Mutating a minibinder against Corynebacterium stationis AlkB

The target is the alpha-ketoglutarate-dependent dioxygenase AlkB from Corynebacterium stationis.

Target sequence: PDMALINFYPPGATMGMHQDAYETTLAPIVSLSIGDEAVFRIGSTGHRNKPWDDIALLSGDLVVFGGPNRQAFHGIPETRPGTLDESCGLTEGRINITFRQVYPR

Starting binder sequence: GLKRQIEIALELLEEIIEELKDHYYVIVVRYDPESKKIIIFVYLYGAGGKYVTVEIDPEGKVYEILRDKDGNELKRKRLN

Backbone model:
């Protein structure tokens, strides 16, 4: 990876379905989830509507998606306030650290 | 131990990504502190909700487990 983006989710915050269309490469997206539990939603590459697959993310989980699915619409429809263990370094909310390759190798 | 488990997980992850490069996939890697396993969840589009876990126990034993959408074990295979 040659770039990392850090996003903080206040307790209960969500993120709508979106597509990561700005990269020049299709290398896998790698994302680390820290803090409150979240639902990761992933759908098709062509639109943001159903059907979707929802996958639970616990603090410390690493998510990888790639290949043709690299351009899939995805979001966080739910986070679960108060589910974190403070040993993760947070007292509230959720941090997502996304690693991606922006330039071709 | 954990260092050995991480080394195995990284090798497996690289192999899985290469094998699935033409597939729609999502992979989640989790450490479960109760079982002390590293669990690699492998989800593929079109599998009807079924998925695979590759589980690395504290002794370094590796199992590939097919699961239904509710997480019930359908089939398992020792990889090493």
């Amino acid at each position: 990876p040659d770039m990392a983006l850090i996003n903080f989710y206040p307790p209960g915050a969500t993120m709508g379905m979106h597509q990561d269309a700005y990269e020049t490469t299709l290398a896998p997206i790698v994302s680390l989830s820290i803090g409150d539990e979240a639902v990761f939603r992933i759908g098709s590459t062509g639109h943001r509507n159903k059907p979707w697959d929802d996958i639970a993310l616990l603090s410390g989980d690493l998510v990888v998606f790639g290949g043709p699915n690299r351009q899939a619409f995805h979001g966080i429809p739910e986070t679960r306030p108060g589910t974190l263990d403070e040993s993760c370094g947070l007292t509230e909310g959720r941090i997502n650290i996304t690693f991606r390759q922006v330039y071709p190798r | 131990g954990l260092k050995r488990q991480i080394e195995i997980a990284l090798e497996l992850l690289e192999e899985i990504i290469e094998e699935l490069k033409d597939h729609y996939y999502v992979i989640v890697v989790r450490y479960d502190p109760e079982s002390k396993k590293i669990i690699i969840f492998v989800y593929l589009y079109g599998a009807g909700g079924k998925y695979v876990t590759v589980e690395i126990d504290p002794e370094g034993k590796v199992y590939e487990i097919l699961r239904d959408k509710d997480g019930n074990e359908l089939k398992r295979k020792r990889l090493n």

All structures and binding effects here are computed predictions rather than measurements.

1. p.Asp22Asn/p.Val26Thr/p.Ile38Val seems, in the model, to diminish affinity relative to the starting binder, which is the first parent. Val26, on the binder's first strand, rests against the target's Ile42 and Ile55, while Thr26 keeps only Ile55. Binder residue 22 just grazes the target's Pro68 in either form, and residue 38 makes no lasting contact. The likeliest cost is that threonine gives up hydrophobic contact without, in this mutant, finding a hydrogen-bond partner on the target. The parent stays.

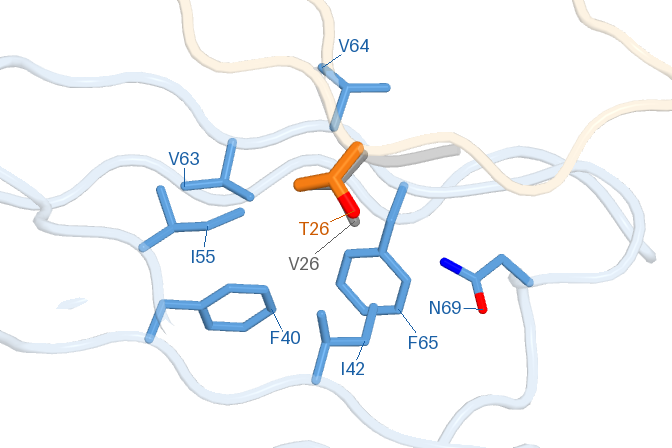
Close-up of p.Val26Thr near target Ile42, Ile55, Phe65 and Asn69, with the old side chain in gray, the new one in orange and target residues in blue. Dashes in these pictures mark polar contacts in a single prediction; the text counts only contacts that most of the models share.

2. The binder bearing p.His23Glu/p.Tyr24Pro/p.Gly46Asp is predicted to engage the target more tightly than the parent does. In the loop leading into the binder's first strand, Tyr24 lies against target Pro68 and Asn69. Pro24 still meets Pro68, and its backbone hydrogen-bonds to Asn69. Proline restricts the backbone, so it may hold the loop in a shape suited to that bond. Binder residue 23 only skims target Gly66, Gly67 and Pro68 before and after, and residue 46 has no regular contact. The three effects cannot be separated, and all three mutations pass into the new parent.

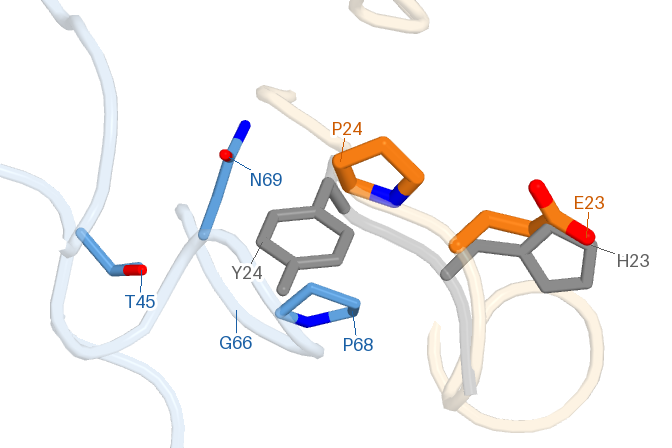
Close-up of p.Tyr24Pro and p.His23Glu with target Gly66, Pro68 and Asn69.

3. The predicted affinity of the p.Glu23Pro/p.Ile27Val/p.Arg30Asp variant probably sinks far below the parent's. The model cannot place this mutant reliably on the target, so only the old contacts offer clues. Binder Arg30 lies against target Leu58 and forms a salt bridge with Asp61. An aspartate there would put one negative charge beside another, making it the leading suspect. Binder Ile27 pairs with target Val64 through its backbone, which valine could also do, and Glu23 is peripheral, although proline could distort its loop. The mutant is dropped.

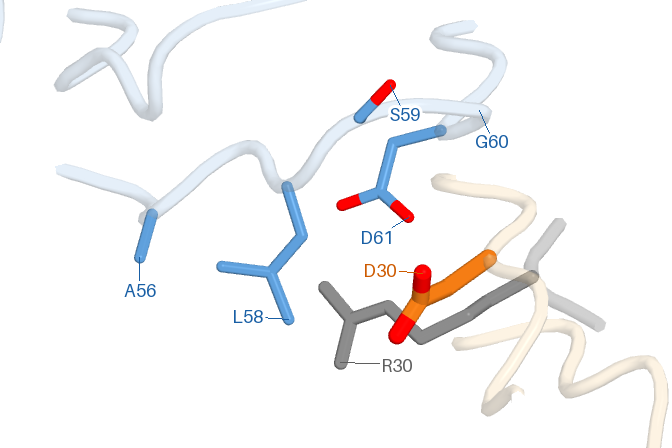
Close-up of p.Arg30Asp with target Ala56, Leu58 and Asp61.

4. According to the prediction, p.Asp22Glu/p.Glu23Leu/p.Arg30Ser makes the binder worse at holding the target. Binder Ser30 can hydrogen-bond to target Asp61, but it lacks arginine's charge and reach, and both the salt bridge and the Leu58 contact disappear. Binder residues 22 and 23 remain marginal. Elsewhere, binder Ile17 and Val28 pick up target Val64 and Leu57, respectively, while binder Tyr45 leaves target Asp53. Together with mutant 3, this suggests that position 30 benefits from a long, positive side chain. The parent is unchanged.

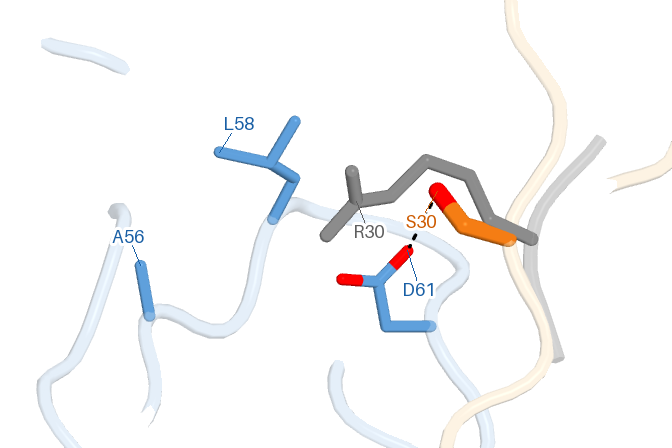
Close-up of p.Arg30Ser beside target Ala56, Leu58 and Asp61.

5. Taken on its own, p.Tyr45Lys appears to favor binding in the prediction. Tyr45, in a binder loop, leans on target Asp53, whereas Lys45 only brushes target Gly43, Ser44, Asp53 and Asn69. These lighter contacts do not explain the gain. A flexible, positive side chain may suit this polar, acidic patch better than an aromatic ring, though no salt bridge is seen. Lys45 is carried forward.

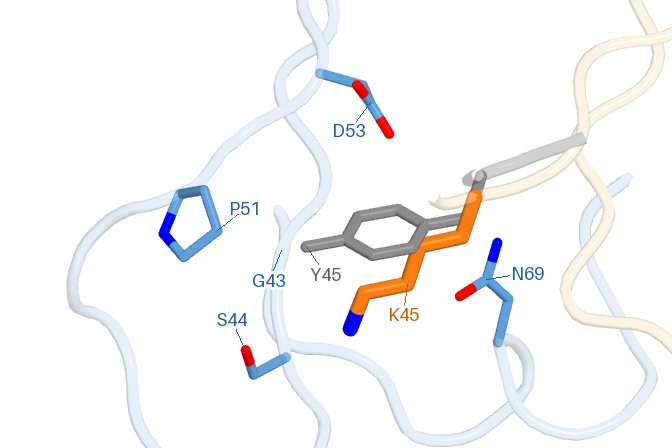
Close-up of p.Tyr45Lys among target Gly43, Ser44, Asp53 and Asn69.

6. Predicted affinity (p.Asp22Asn/p.Tyr63Phe/p.Lys77Arg): no real departure from the parent. Binder residue 22 stays at the fringe of target Pro68, with or without its charge. Binder residues 63 and 77, on the fourth and fifth strands, have no persistent target contact before or after these conservative swaps. None of the three is adopted.

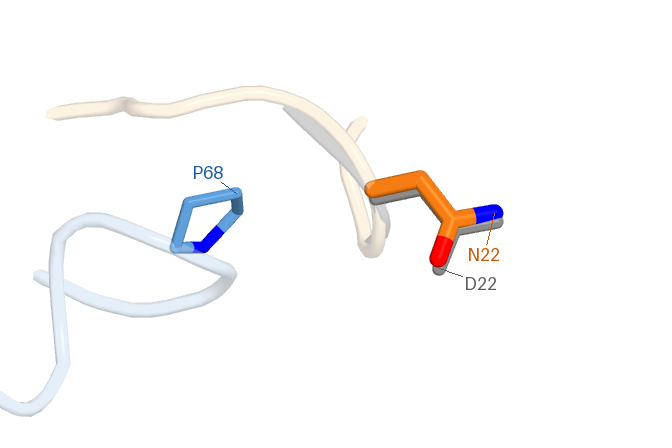
Close-up of p.Asp22Asn near target Pro68.

7. p.Tyr25Ser/p.Ile27Met/p.Val29Phe seems to diminish modelled affinity sharply. All three sit on the binder's first strand, which pairs with a target strand. Tyr25 covers target Val64, Phe65 and Gly66, and makes backbone hydrogen bonds to Gly66 and Asn69. Ser25 retains only the Asn69 bond, and binder Pro24 loses its own bond to that residue. Met27 and Phe29 preserve their backbone pairing with target Val64 and Leu62 and add side-chain contact there, while binder Val28 gains target Leu57. The added contact does not rescue the mutant, which suggests that the tyrosine ring anchors this end of the strand. The parent is retained.

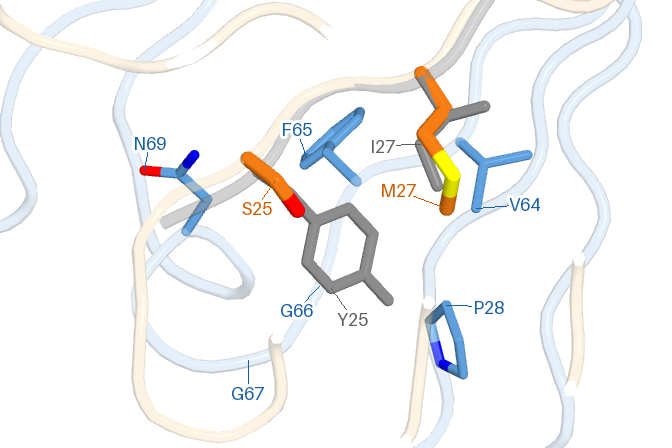
Close-up of p.Tyr25Ser and p.Ile27Met with target Val64, Phe65, Gly66 and Asn69.

8. The binder bearing p.Glu23Leu/p.Pro24Ala/p.Val28Ala is expected to engage the target far less tightly than the parent does. No dependable bound arrangement emerges. In the parent, Pro24 nestles against target Pro68 and Asn69, Val28 meets target Asp61, and Glu23 hardly participates. The alanines may loosen the loop and weaken the strand, since alanine is more flexible than proline and a poorer strand former than valine. The blame cannot be assigned, and the mutant is set aside.

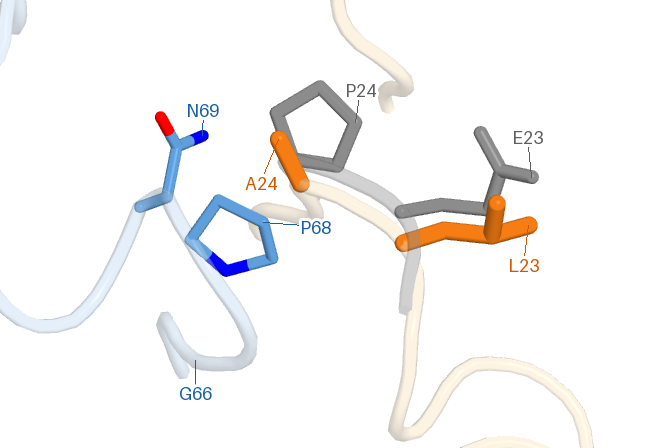
Close-up of p.Pro24Ala and p.Glu23Leu beside target Gly66, Pro68 and Asn69.

9. The computed affinity of the p.Asp22Asn/p.Val26Thr/p.Val42Ile variant probably rises above the parent's. Binder Val26 now contacts target Phe40, Ile42, Ile55 and Phe65. Thr26 again gives up Ile42, but it keeps the others and hydrogen-bonds to target Asn69, a bond absent from mutant 1. Threonine is branched like valine and could serve both the hydrophobic patch and its polar rim. Binder Asn22 stays peripheral, and the binder's own Ile42, on its second strand, has no sustained target contact. Either that isoleucine or the mutations inherited since mutant 1 may help position the threonine. This mutant becomes the parent, with all three changes.

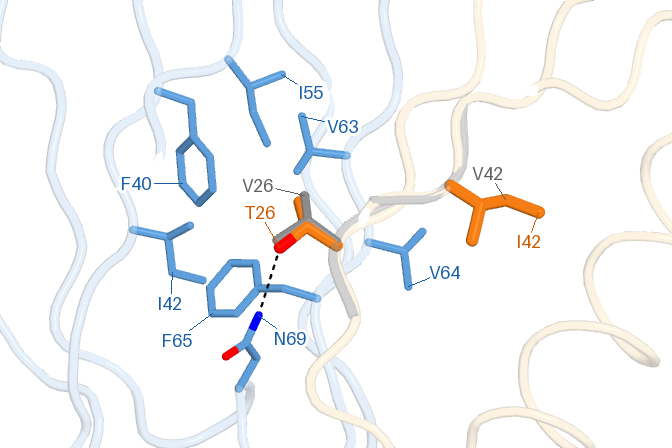
Close-up of p.Val26Thr and p.Val42Ile with target Phe40, Ile42, Ile55, Phe65 and Asn69.

10. According to the prediction, p.Ile6Leu/p.Glu14Pro/p.Ile38Val makes the binder essentially no better or worse at holding the target. Binder residues 6 and 14 lie in the first helix and residue 38 in the second strand, all without stable target contacts in either form. Proline usually disrupts a helix, so the level result should not be read as evidence that folding is unaffected. The parent stays.

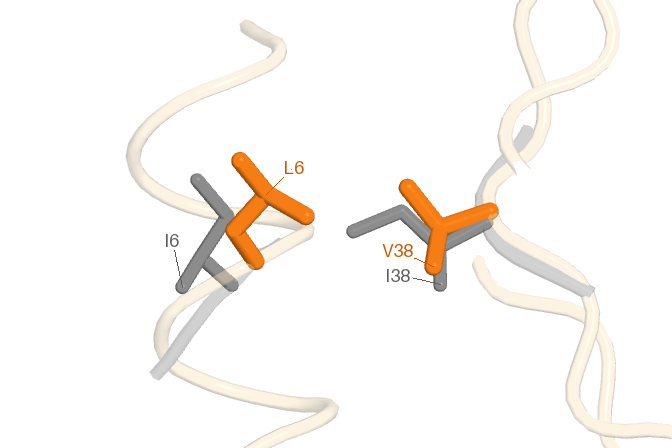
Close-up of p.Ile6Leu and p.Ile38Val, with no target residue near enough to draw.

11. Taken on its own, p.Thr26Phe appears to disfavor binding in the model. Binder Phe26 keeps target Phe40, Ile55 and Phe65 and also reaches Val63, but it cannot make threonine's hydrogen bond to Asn69. Binder Ile17 and Ile27 also settle against target Val64, and binder Val29 against target Leu62. More hydrophobic contact thus accompanies a poorer result, perhaps because the ring is too bulky or because the lost bond matters more. Thr26 is kept.

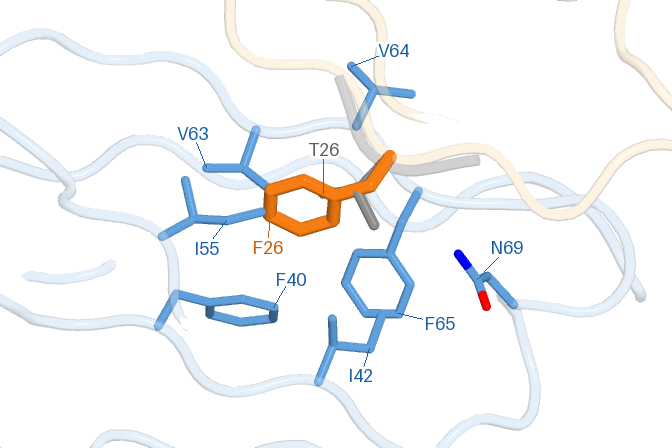
Close-up of p.Thr26Phe with target Phe40, Ile55, Val63, Phe65 and Asn69.

12. Predicted affinity (p.Glu23Pro/p.Val28Leu/p.Tyr43Ser): a steep decline from the parent. Tyr43, on the binder's second strand, rests on target Ile55, and the much smaller Ser43 loses that contact. Binder Leu28 meets target Asp61 as valine does, and Pro23 remains marginal. The interface also shifts: binder Pro24 loses its bond to target Asn69, Tyr25 leaves target Val64, and Thr26 leaves target Phe65. Meanwhile, the binder's helix gains contact with target Pro28 and Val64. Removing the tyrosine's support plausibly unsettles the first strand, although the other mutations could contribute. The mutant is not carried forward.

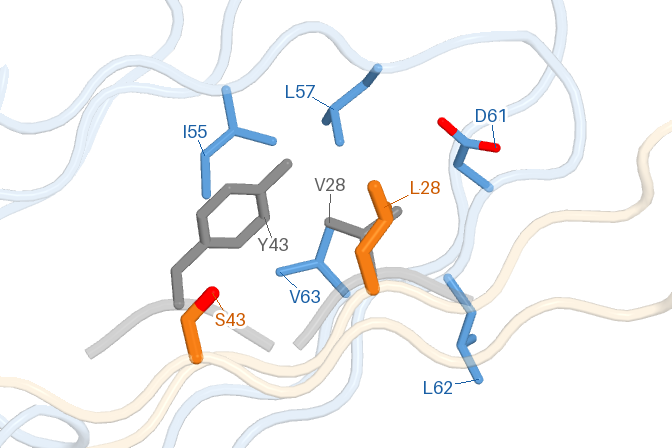
Close-up of p.Val28Leu and p.Tyr43Ser with target Ile55, Leu57 and Asp61.

13. p.Leu10Ala/p.Lys37Met/p.Ile40Phe seems to leave predicted affinity roughly intact. Binder residue 10 is in the first helix, and binder residues 37 and 40 are in the second strand. None engages the target consistently before or after, which may be why changes of size and charge pass unnoticed. The parent is unchanged.

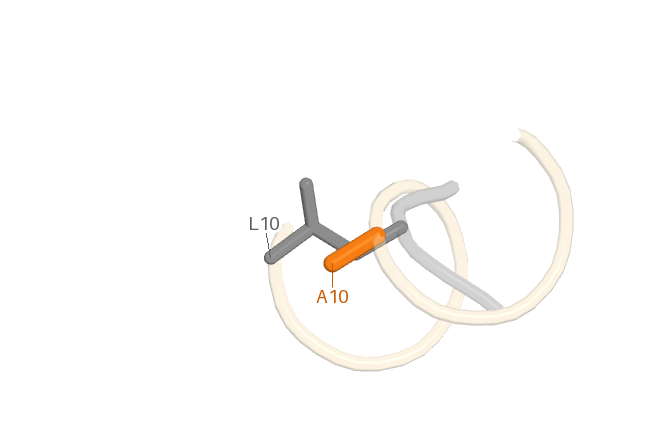
Close-up of p.Leu10Ala, with no target residue within drawing range.

14. The binder bearing p.Glu34Ala/p.Pro58Asp/p.Lys77Arg is predicted to engage the target about as tightly as the parent does. Binder loop residues 34 and 58 and strand residue 77 stay out of regular contact with the target. Binder Pro24 slips off target Pro68 without an evident penalty, hinting that this contact is dispensable. The mutations are not kept.

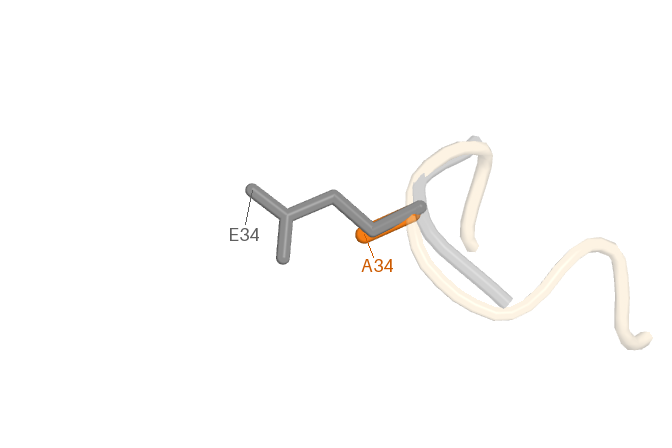
Close-up of p.Glu34Ala, with no target residue close enough to appear.

15. The modelled affinity of the p.Lys3Arg variant probably stays level with the parent's. The swap preserves a positive charge near the start of the binder's first helix, where neither side chain finds a lasting partner on the target. The parent keeps Lys3.

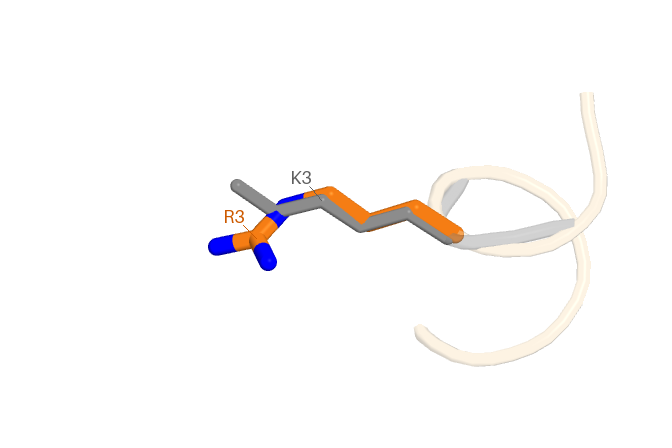
Close-up of p.Lys3Arg, with no target residue near enough to show.

16. According to the prediction, p.Ile17Glu/p.Glu23Asp/p.Tyr25Arg makes the binder much worse at holding the target. Binder Arg25 only skims target Val64, Phe65 and Asn69, losing tyrosine's close fit and its backbone bonds to Gly66 and Asn69. Binder Pro24 and Thr26 also lose their bonds to Asn69, and Thr26 leaves target Phe65. In the binder's helix, Glu17 presses a charge against nonpolar target Pro28, which Ile17 merely brushes. Binder Asp23 stays peripheral, and new contacts from binder Ile27 and Val29 do not compensate. As in mutant 7, replacing Tyr25 coincides with lost hydrogen bonds around it, suggesting that length cannot substitute for its flat ring. The parent stands.

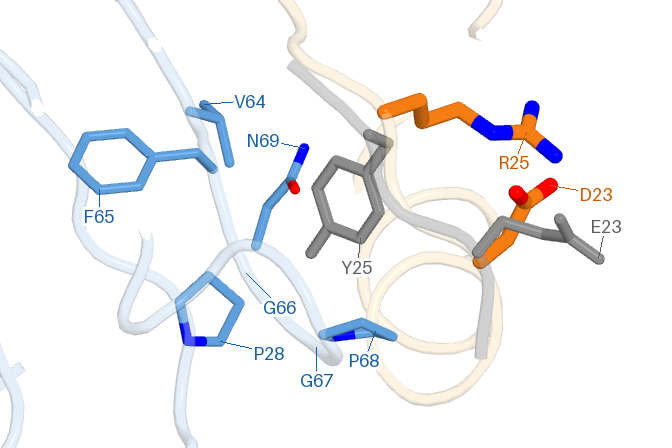
Close-up of p.Tyr25Arg and p.Glu23Asp with target Val64, Phe65, Gly66, Pro68 and Asn69.

The best design overall is mutant 9, which carries p.Asp22Asn/p.His23Glu/p.Tyr24Pro/p.Val26Thr/p.Val42Ile/p.Tyr45Lys/p.Gly46Asp. It is predicted to bind far better than the starting binder, and its interface is modelled with confidence.

Final binder sequence: GLKRQIEIALELLEEIIEELKNEPYTIVVRYDPESKKIIIFIYLKDAGGKYVTVEIDPEGKVYEILRDKDGNELKRKRLN

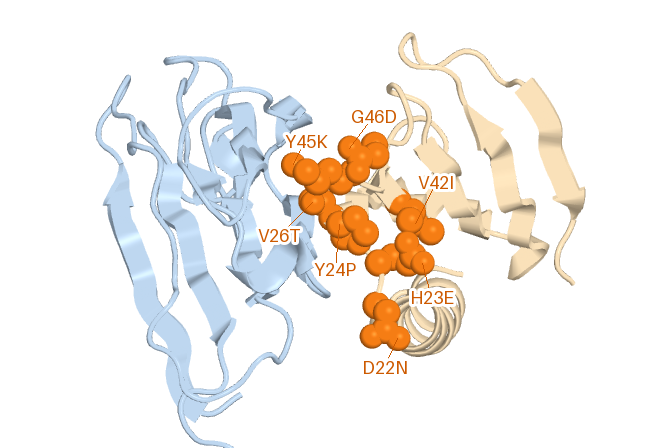
The whole final complex, with the target in pale blue, the binder in pale orange and the side chains that differ from the start as orange spheres.

For this target, the predictions favor a binder strand that pairs with the target's own, through backbone bonds from binder Tyr25, Ile27 and Val29 to target Gly66, Val64 and Leu62. At one end, they favor proline at binder position 24, an aromatic ring at 25 and a small branched residue at 26. Threonine suits that last position when it can join its two neighbors in hydrogen-bonding to target Asn69. At the other end, they favor keeping binder Val28 and a long, positive Arg30, which meets target Leu58, the Ala56 backbone and the charge of Asp61. Alongside, binder Tyr43 covers target Ile55, and Lys45 bonds to the target's Gly43 backbone in the final model.

The predictions argue against a bulky ring at binder position 26. Less directly, since these changes come in groups, they disfavor replacing Tyr25 or Tyr43 with polar residues, making position 30 short or acidic, and trimming positions 24 and 28 to alanine. Mutations confined to positions away from the interface change little, and extra hydrophobic contact brings no predicted gain in the mutants that lose the hydrogen bonds to target Asn69 or the salt bridge to target Asp61.